Binder changes on a bacterial carrier domain, one mutant at a time

The target was a carrier domain-containing protein from Actinomycetes. Carrier domains are small helical proteins that hold biosynthetic intermediates on a flexible arm while enzymes work on them. None of this was tested at the bench: the structures are computed, and each effect was called from how favorably a structure prediction model rated the interface.

The target sequence: METDFAVASVGTTEAAVLEIVREVLARPGLGLDDDVFDNGATSLSFVLVLARINRDLHVTVSAAALAGVATPRNIAVCAGLAPADSKGA

The starting binder, 93 residues: SKKKKLIRKLLIEEVKEFIKEFKEEFPESEDSGEVSKILSDLHKKMKKGGIDLEEFKKEIESSDLSEETKIILIYFLEYLLVKIVRLLKKLNQ

Predicted structure:
């Protein structure tokens, strides 16, 4: 089960999401696989990340989809960056 | 039932902390007073044992809050759901 070839279009949005997370949490060293709830996110900072992604990237990330894993990588995946397009809404 | 009481207690604390953080982060926001009122009502209903996040989502959507503040509060309600799931996962360990 190899996903390396599906990642190319996600990389730019991963970088944008990572930067938003780093800025909002004030954690410049936070990595793509660091769960925000384990790295100092408060209720306000978590919601500010999602609100800023909505404003700046024009996507609505479901907070519920992050319940199991809330890393910048997973946030970017949930933003619908791979072939999963929200055309039906 | 005992897991529901624990979850309710934790969510009550989360609402209380969010109100405090919002006021500290946005002290000059015209929305700050209405945010406090809406979330204080949620806090009171949670203490009485009533939790209906869909009702509060509708209240937020129908309010006079700015669009940006509505987005923040709706995400806070979703955050509470995330907190419930993560707590249940922790309790299974």

In its predicted pose, the starting binder met the target mostly through helices 1 and 4. From helix 1, F18, E21 and E25 sat around the target's T42, S43 and L44, and F26, in the loop just after, packed on L48. Helix 4 did most of the rest. I71, I72 and Y75 lay along V47, L48, L50 and A51, Y79 reached F37, S43 and F46, and V82 sat against A63, A64 and A67. Polar contacts surrounded this greasy strip: E68 paired with the target's R55, while Y75, E78 and R86 hydrogen-bonded to the backbone of V61, A63 and A67.

1. The first mutant was E21D/Y75F/V82M, one change on helix 1 and two on helix 4. It is expected to strengthen the complex with the target, and it became the running best. Y75 had packed on V47, L50 and A51 and bonded to the backbone of V61. F75 gave up that bond but kept the packing and added N54 and T60. M82 let go of A64 and reached F37 and F46, while D21 kept L44 and lost T42. One inference is that longer, greasier side chains on helix 4 suited this hydrophobic surface, though the three changes were not separated.

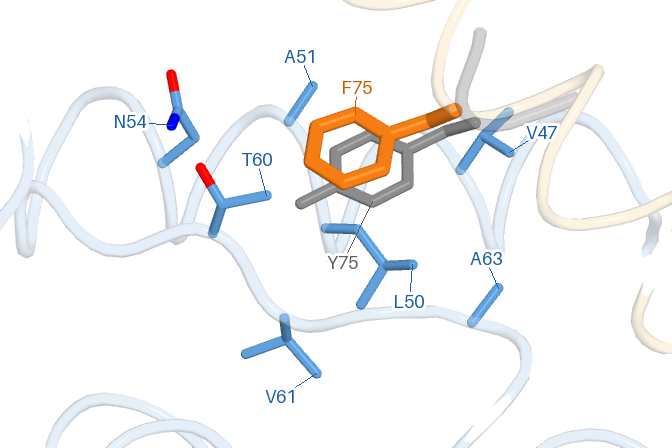
Close-up of Y75F, with the old side chain gray, the new one orange, and target residues V47, L50, A51, N54, T60, V61 and A63 blue. Throughout, dashed lines are the polar contacts of just the one model drawn; some don't hold up in repeat predictions, and the text doesn't count them.

2. Next came K3I/F22Y/V85I/K89N: the first two on helix 1, the others on helix 4. This was likely a better binder than the running best, and all four changes were carried forward. Only position 85 showed a clear difference. V85 had just grazed the target's A67, whereas I85 packed on both A64 and A67, perhaps because isoleucine is slightly larger. Y22 touched L44 as lightly as F22 had, and positions 3 and 89 had no lasting contact before or after.

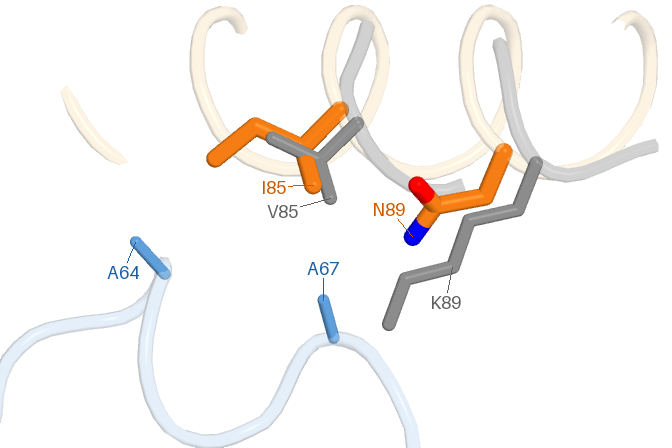
Close-up of V85I and K89N, with target residues A64 and A67.

3. Then F18R/D21N/F75L, two changes on helix 1 and one on helix 4. If the binder took on these changes, its engagement with the target would likely be badly impaired, so the running best stood. F18 had packed on S43 and L44, D21 on L44, and F75 on five target residues from V47 to T60. The mutant gave no dependable docked model, so its new contacts can't be read. R18 would place a positive charge against greasy L44, which may have contributed.

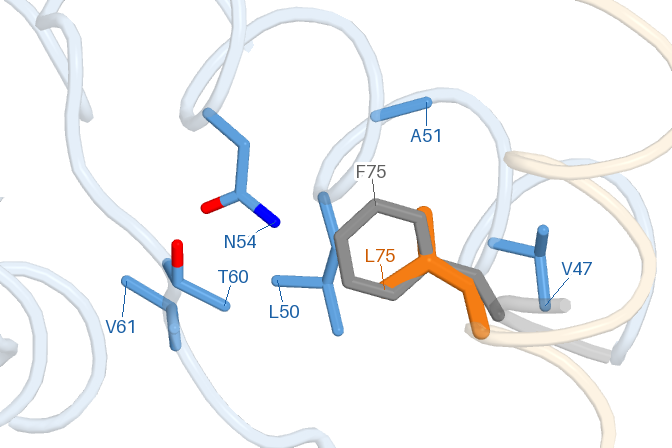
Close-up of F75L, with target residues V47, L50, A51, N54, T60 and V61.

4. The fourth mutant was F18L/F26L/F76K/R86N. It is expected to weaken the complex severely, and nothing was carried forward. In the running best, F18 covered S43 and L44, F26 covered L48, F76 lightly met S43 and V47, and R86 both packed on A67 and hydrogen-bonded to its backbone. The model found no trustworthy pose to compare. One plausible factor is K76, which would bring a charge close to the hydrophobic V47.

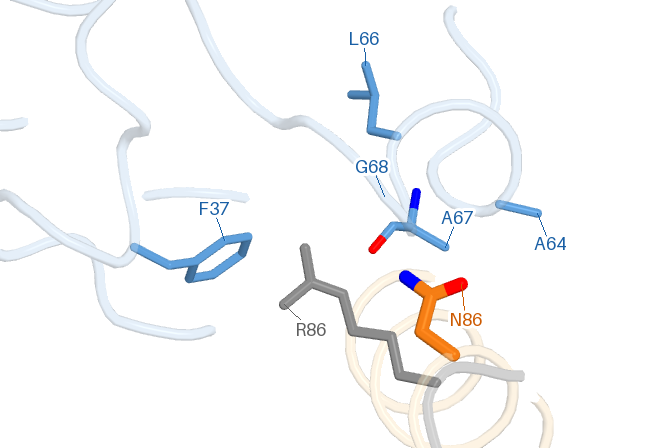
Close-up of R86N, laid onto the earlier design's pose, with target residues F37, A64, L66, A67 and G68.

5. E68R/F75N/E78L put all three changes on helix 4. This was likely a far poorer binder than the running best, which stayed as it was. N75 held V47 and L50 but lost A51, N54 and T60. E68 had only brushed the target's R55, and R68 made no stable contact. L78 touched V61 and A63 as faintly as E78 had touched its neighbors, and R86 gained a bond to the backbone of G68. The likeliest reason is the small, polar N75 sitting where a large greasy ring had been.

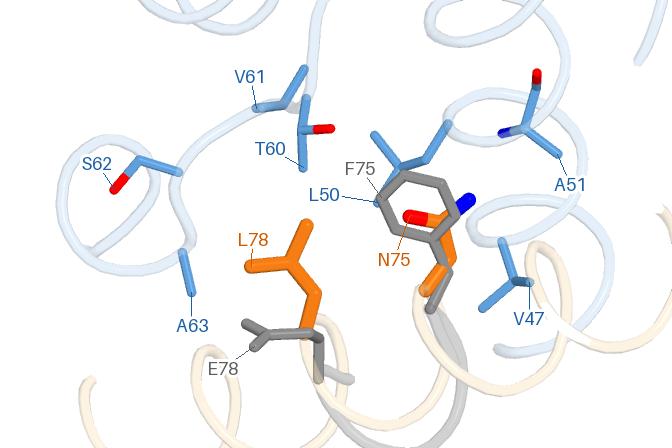
Close-up of F75N and E78L, with target residues V47, L50, A51, T60, V61, S62 and A63.

6. F26Y/I72A/F76Y/M82L followed, one change in the loop and three on helix 4. With these in place, engagement with the target would likely be greatly impaired, and the running best held. F26 had packed on L48, I72 on V47 and L48, and M82 on F37, F46, A63 and A67, with F76 only lightly involved. The prediction did not settle on a binding mode. I72A would strip away most of a hydrophobic side chain, a reasonable suspect but not an isolated one.

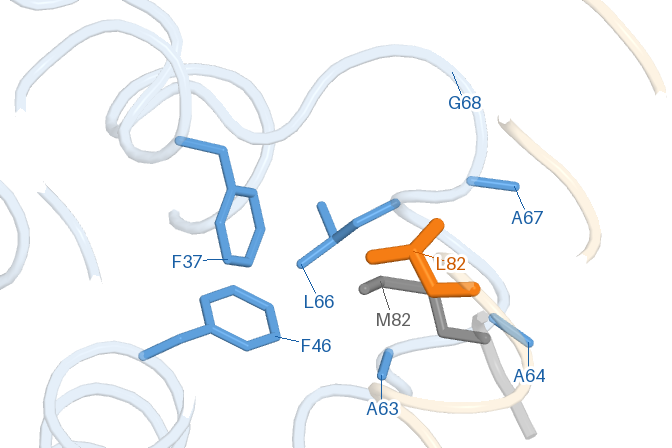
Close-up of M82L, with target residues F37, F46, A63, A64, L66, A67 and G68.

7. F75M/F76Y/Y79R changed three neighbors on helix 4. The mutant is expected to weaken the complex by a wide margin, so it was set aside. M75 lost N54 and T60. Y76 packed more firmly on S43 than F76 had, and E25 gained L48. R79 kept F37 and F46 but lost S43, while nearby M82 dropped F37, F46 and A63 and picked up A64. A charged arginine beside two target phenylalanines may have disturbed that pocket.

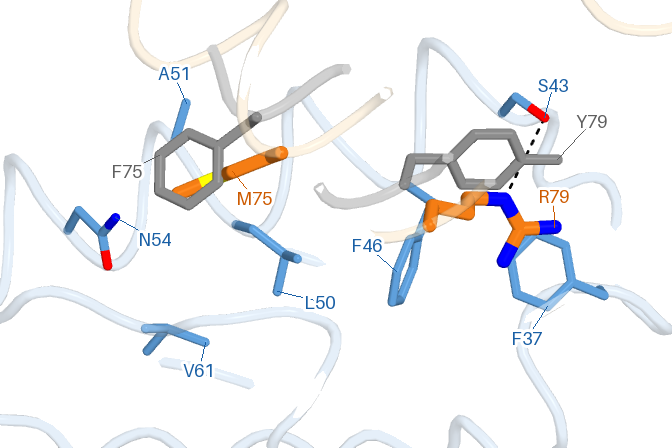
Close-up of F75M and Y79R, with target residues F37, S43, F46, L50, A51, N54 and V61.

8. The next mutant was F76V/E78R/R86N, again all on helix 4. It was likely a much poorer binder than the running best, which did not change. F76 and E78 had made only light contacts, E78's being with S62, A63 and A64, while R86 had anchored to A67 by packing and a backbone bond. No reliable pose came back. N86 is shorter and uncharged, so it may not have held A67 as R86 did.

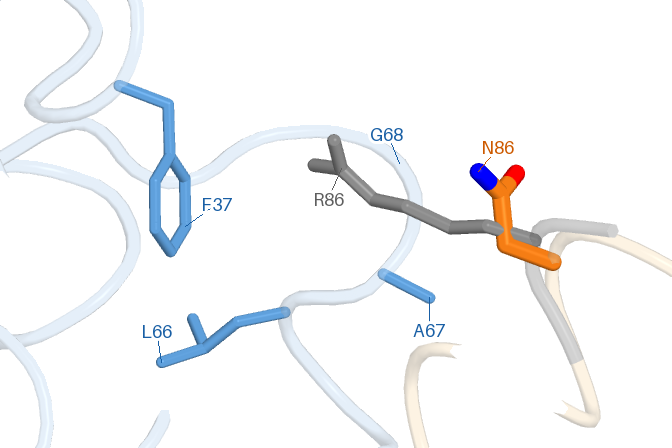
Close-up of R86N, laid onto the earlier design's pose, with target residues F37, L66, A67 and G68.

9. D21T/F75L/E78P/Y79I made one change on helix 1 and three on helix 4. Engagement with the target would likely be preserved, about level with the running best, which was kept. T21 still packed on L44, and P78 touched the same three residues as E78. L75 kept V47, L50 and A51 but lost N54 and T60. I79 gave up F37 and S43, held F46, and added V47 and A63. Elsewhere, E14 bonded to S43, F76 packed on S43 and K83 on F37, while F26 lost L48, I71 lost A51 and M82 lost A67. Gains and losses may have roughly cancelled, with positions 75 and 79 both still hydrophobic.

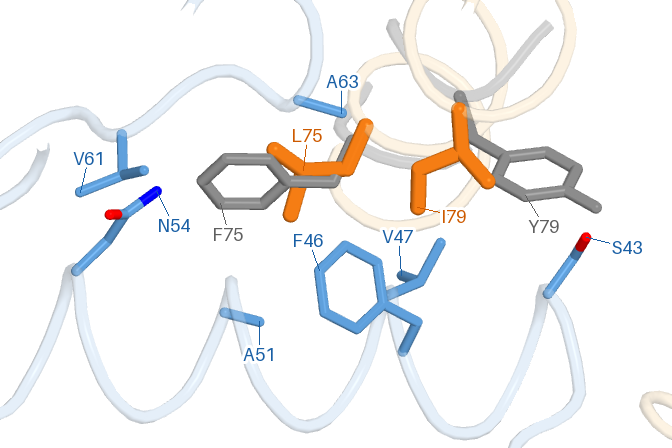
Close-up of F75L and Y79I, with target residues S43, F46, V47, A51, N54, V61 and A63.

10. E25A/F75E/E78Y came next, the first on helix 1. It is expected to weaken the complex, plainly though not drastically, and the running best stayed. A25 only skimmed L44, where E25 had packed. E75 kept V47 and L50 and formed hydrogen bonds to N54 and to the backbone of A63, but lost its packing on A51 and T60. Y78 made the same light contacts as E78. I72 lost V47, M82 lost A67, and R86 lost its backbone bond there. A negative charge in a greasy patch probably cost more than its new bonds returned.

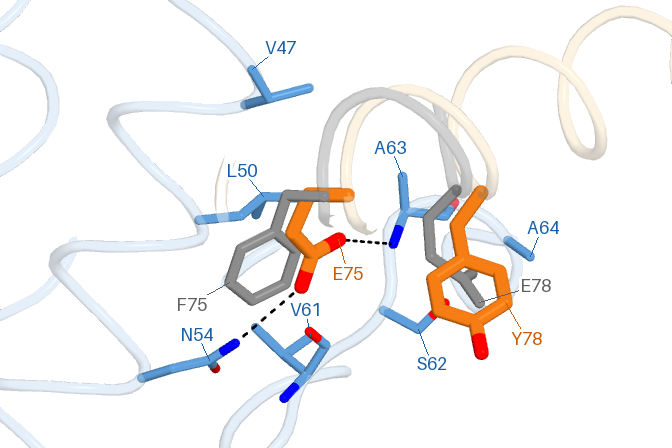
Close-up of F75E and E78Y, with target residues V47, L50, N54, V61, S62, A63 and A64.

11. F18Y/D21S/F26L/F76N touched helix 1, the loop and helix 4. This was likely a far poorer binder than the running best, so none of it was kept. F18, D21 and F26 had together covered S43, L44 and L48, with F76 lightly against S43 and V47. The mutant produced no usable docked structure. N76 would turn a greasy ring into a small polar group near V47, one possible contributor among four.

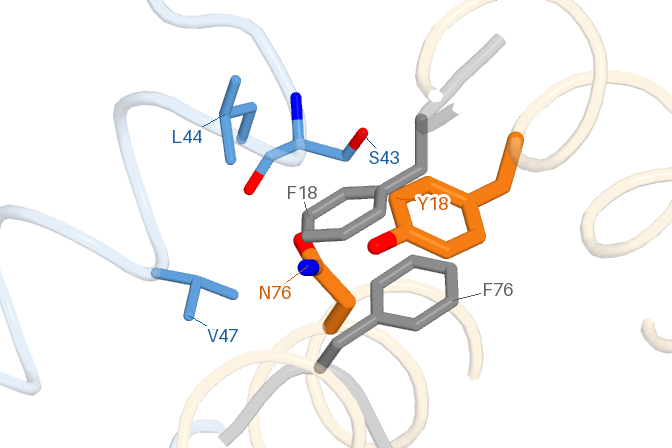
Close-up of F18Y and F76N, with target residues S43, L44 and V47.

12. F18L/F75L/F76L/E78A replaced three phenylalanines with leucine and removed a glutamate. Engagement with the target would likely be severely impaired, and the running best remained. F18 had packed on S43 and L44, and F75 on V47, L50, A51, N54 and T60; F76 and E78 were minor contacts. The computed complex was too uncertain to read. Losing three aromatic rings at once may have left too little surface to hold the target.

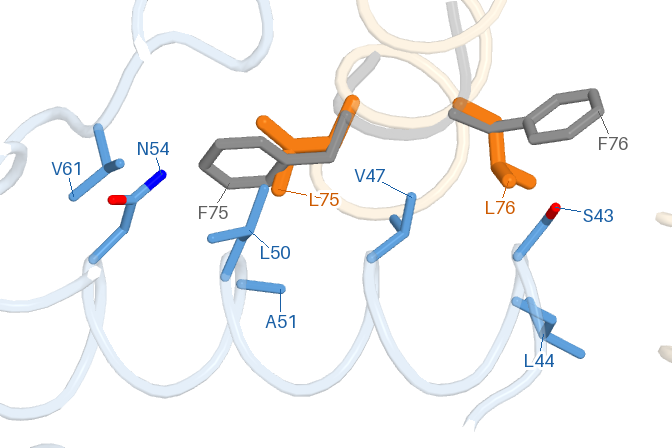
Close-up of F75L and F76L, with target residues S43, L44, V47, L50, A51, N54 and V61.

13. Then D21R/F26M/I71F/F76A. The mutant is expected to weaken the complex heavily, and it was not carried forward. D21 had packed on L44, F26 on L48 and I71 on A51, while F76 touched S43 and V47 lightly. Again there was no pose to trust. F71 is bulkier than I71 and would face the small A51, so crowding is possible, but the other three changes could equally be responsible.

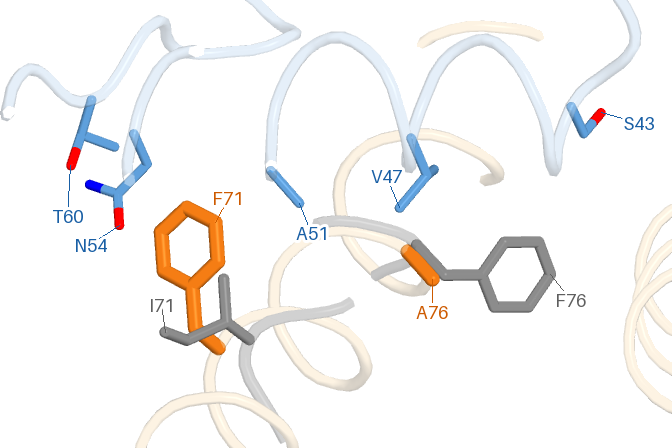
Close-up of I71F and F76A, with target residues S43, V47, A51, N54 and T60.

14. E14A/I71Q/F76W/Y79F had one change on helix 1 and three on helix 4. It was likely a far poorer binder than the running best, which stood. F79 kept all of Y79's packing, on F37, S43 and F46, and W76 touched the target as lightly as F76. A14 lost a faint contact with S43, and Q71 merely grazed A51. D21 gained T42, but I72 lost V47, F75 lost T60 and M82 lost F37. Polar Q71 in a greasy spot may have hurt, yet these contacts don't fully explain so large a drop.

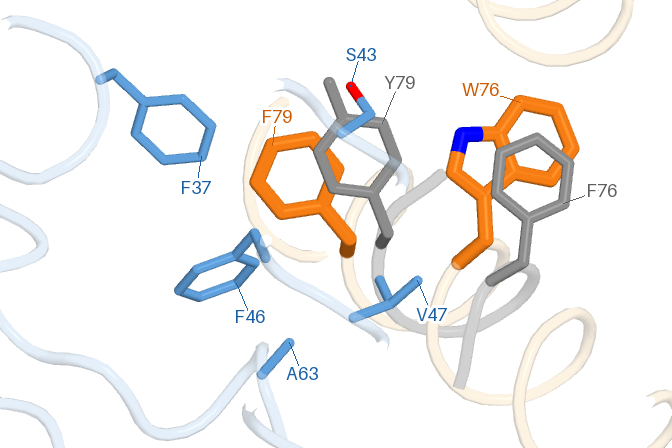
Close-up of Y79F and F76W, with target residues F37, S43, F46, V47 and A63.

15. E78V/Y79N/M82F was another helix 4 set. With it, engagement with the target would likely be greatly impaired, so the running best was kept. V78 packed on A63 and L66, a gain. N79 bonded to S43 but no longer packed on F37 or F46, and F82 left those two as well, keeping A63 and A67 and adding L66. F75 exchanged T60 for V61, and R86 lost A67 altogether. Small, polar N79 probably could not cover the target's two phenylalanines.

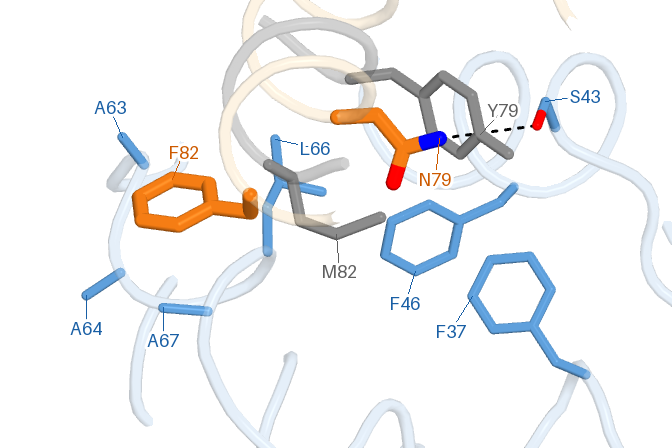
Close-up of M82F and Y79N, with target residues F37, S43, F46, A63, A64, L66 and A67.

16. F18L/D21I/F75L/F76L repeated the three leucines of mutant 12, now with D21I in place of E78A. It is expected to weaken the complex severely, and the running best held. F18 and D21 had met L44, and F75 the stretch from V47 to T60, with F76 at the edge. No clear binding pose emerged. Since mutant 12 fell as hard without D21I, and this one without E78A, neither change seems necessary for the loss; the shared leucines are the likelier source.

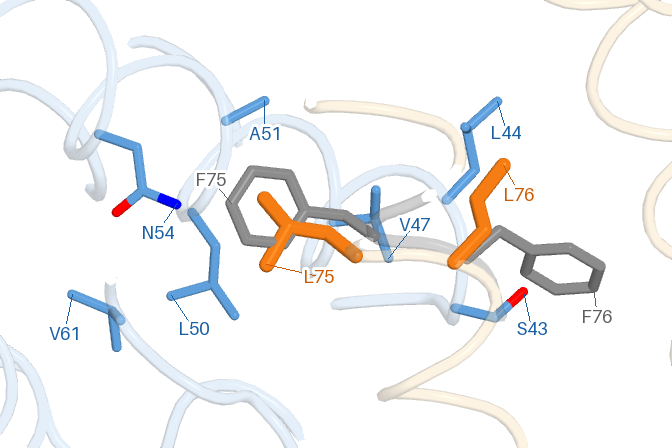
Close-up of F75L and F76L, with target residues S43, L44, V47, L50, A51, N54 and V61.

17. D21E/F26M/F76I/Y79K returned position 21 to its starting residue and changed three others. This was likely a far poorer binder than the running best, and it was dropped. D21 had packed on L44, F26 on L48, and Y79 on F37, S43 and F46, with F76 lightly placed. The model could not dock it convincingly. K79 would set a positive charge among greasy residues, a plausible part of the problem.

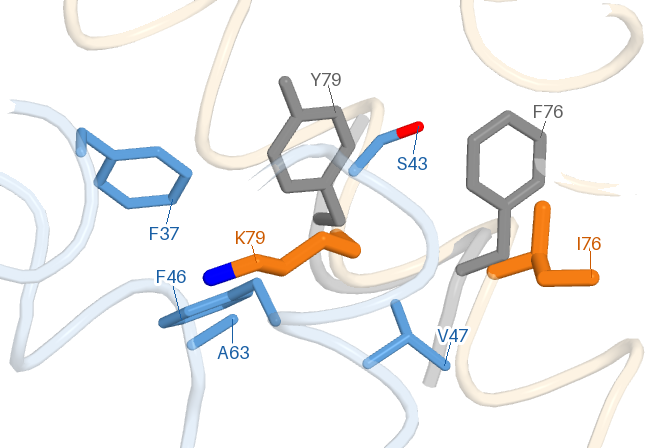
Close-up of Y79K and F76I, laid onto the earlier design's pose, with target residues F37, S43, F46, V47 and A63.

18. I71V/E78I/R86N, all on helix 4, would likely leave engagement with the target impaired, clearly but not massively. The running best stayed. V71 still packed on A51, and I78 packed on A63 where E78 had only touched. N86, however, merely grazed A67 and lost the bond to its backbone, and F75 lost T60. The shorter N86 is the change that best matches the lost contacts.

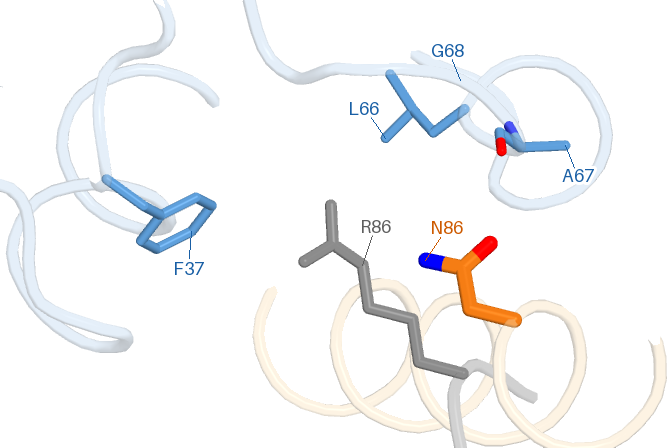
Close-up of R86N, with target residues F37, L66, A67 and G68.

19. Last came I72M/F75M/R86V, also on helix 4. It is expected to weaken the complex, again plainly rather than drastically, and the running best was unchanged. M72 kept L48 but lost V47, and M75 lost N54 and T60. V86 only brushed A67, while M82 lost A67 and F26 gained L44. Valine's side chain cannot hydrogen-bond, so R86's tie to the backbone of A67 had to go.

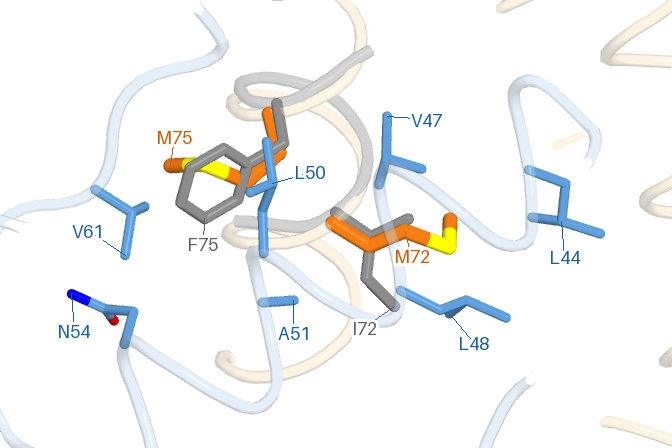
Close-up of F75M and I72M, with target residues L44, V47, L48, L50, A51, N54 and V61.

The overall best was therefore mutant 2, carrying its own four changes plus the three from mutant 1. It is predicted to be a far better binder than the starting design, with a confidently modelled interface.

The final sequence: SKIKKLIRKLLIEEVKEFIKDYKEEFPESEDSGEVSKILSDLHKKMKKGGIDLEEFKKEIESSDLSEETKIILIFFLEYLLMKIIRLLNKLNQ

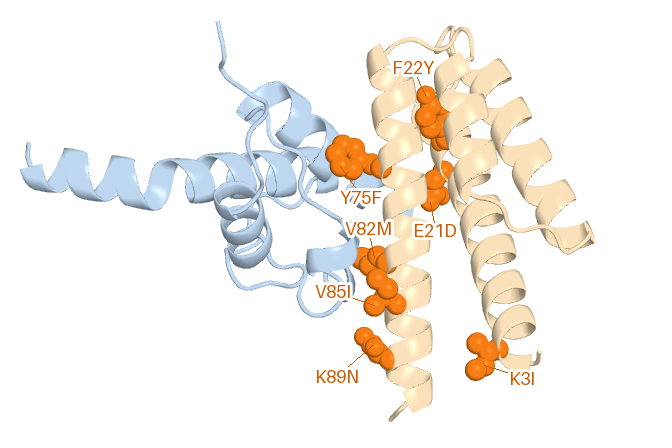
The whole final complex, target pale blue and binder pale orange, with the side chains that differ from the start as orange spheres.

So what does this target want from a binder? The predictions favor a greasy helix 4 laid along V47, L50 and A51 and on toward A67. Position 75 is central, and phenylalanine is the best choice seen. Leucine held level in one mutant but sat in three that fell far, while methionine, asparagine and glutamate appeared only in poorer ones. Position 79 wants a hydrophobic or aromatic side chain facing F46, ideally F37 too. Tyrosine served well and isoleucine was tolerated once; arginine, lysine and asparagine are best avoided. Phenylalanine there kept every contact, but its mutant still fell, so that case is open.

At 82, methionine is favored over the valine, leucine and phenylalanine tried, and at 85 isoleucine looks useful against A64 and A67. Isoleucine at 71 and 72 is worth keeping. R86 deserves protection: every mutant with asparagine or valine there was predicted worse, and wherever a pose could be read, the bond to A67's backbone was gone.

On the helix 1 side, the predictions favor keeping F18 and F26 over S43, L44 and L48, since every mutant that changed either fell far. Position 21 is more forgiving, as threonine was tolerated once. F76 is a puzzle: it barely meets the target, yet every mutant that replaced it did much worse, always with other changes alongside. Position 78 accepted proline once, and its other replacements never stood alone. Most mutants combined several changes, so these are leanings rather than proofs. The safest reading is to keep the greasy strip large and uncharged, and to keep the arginine at its end.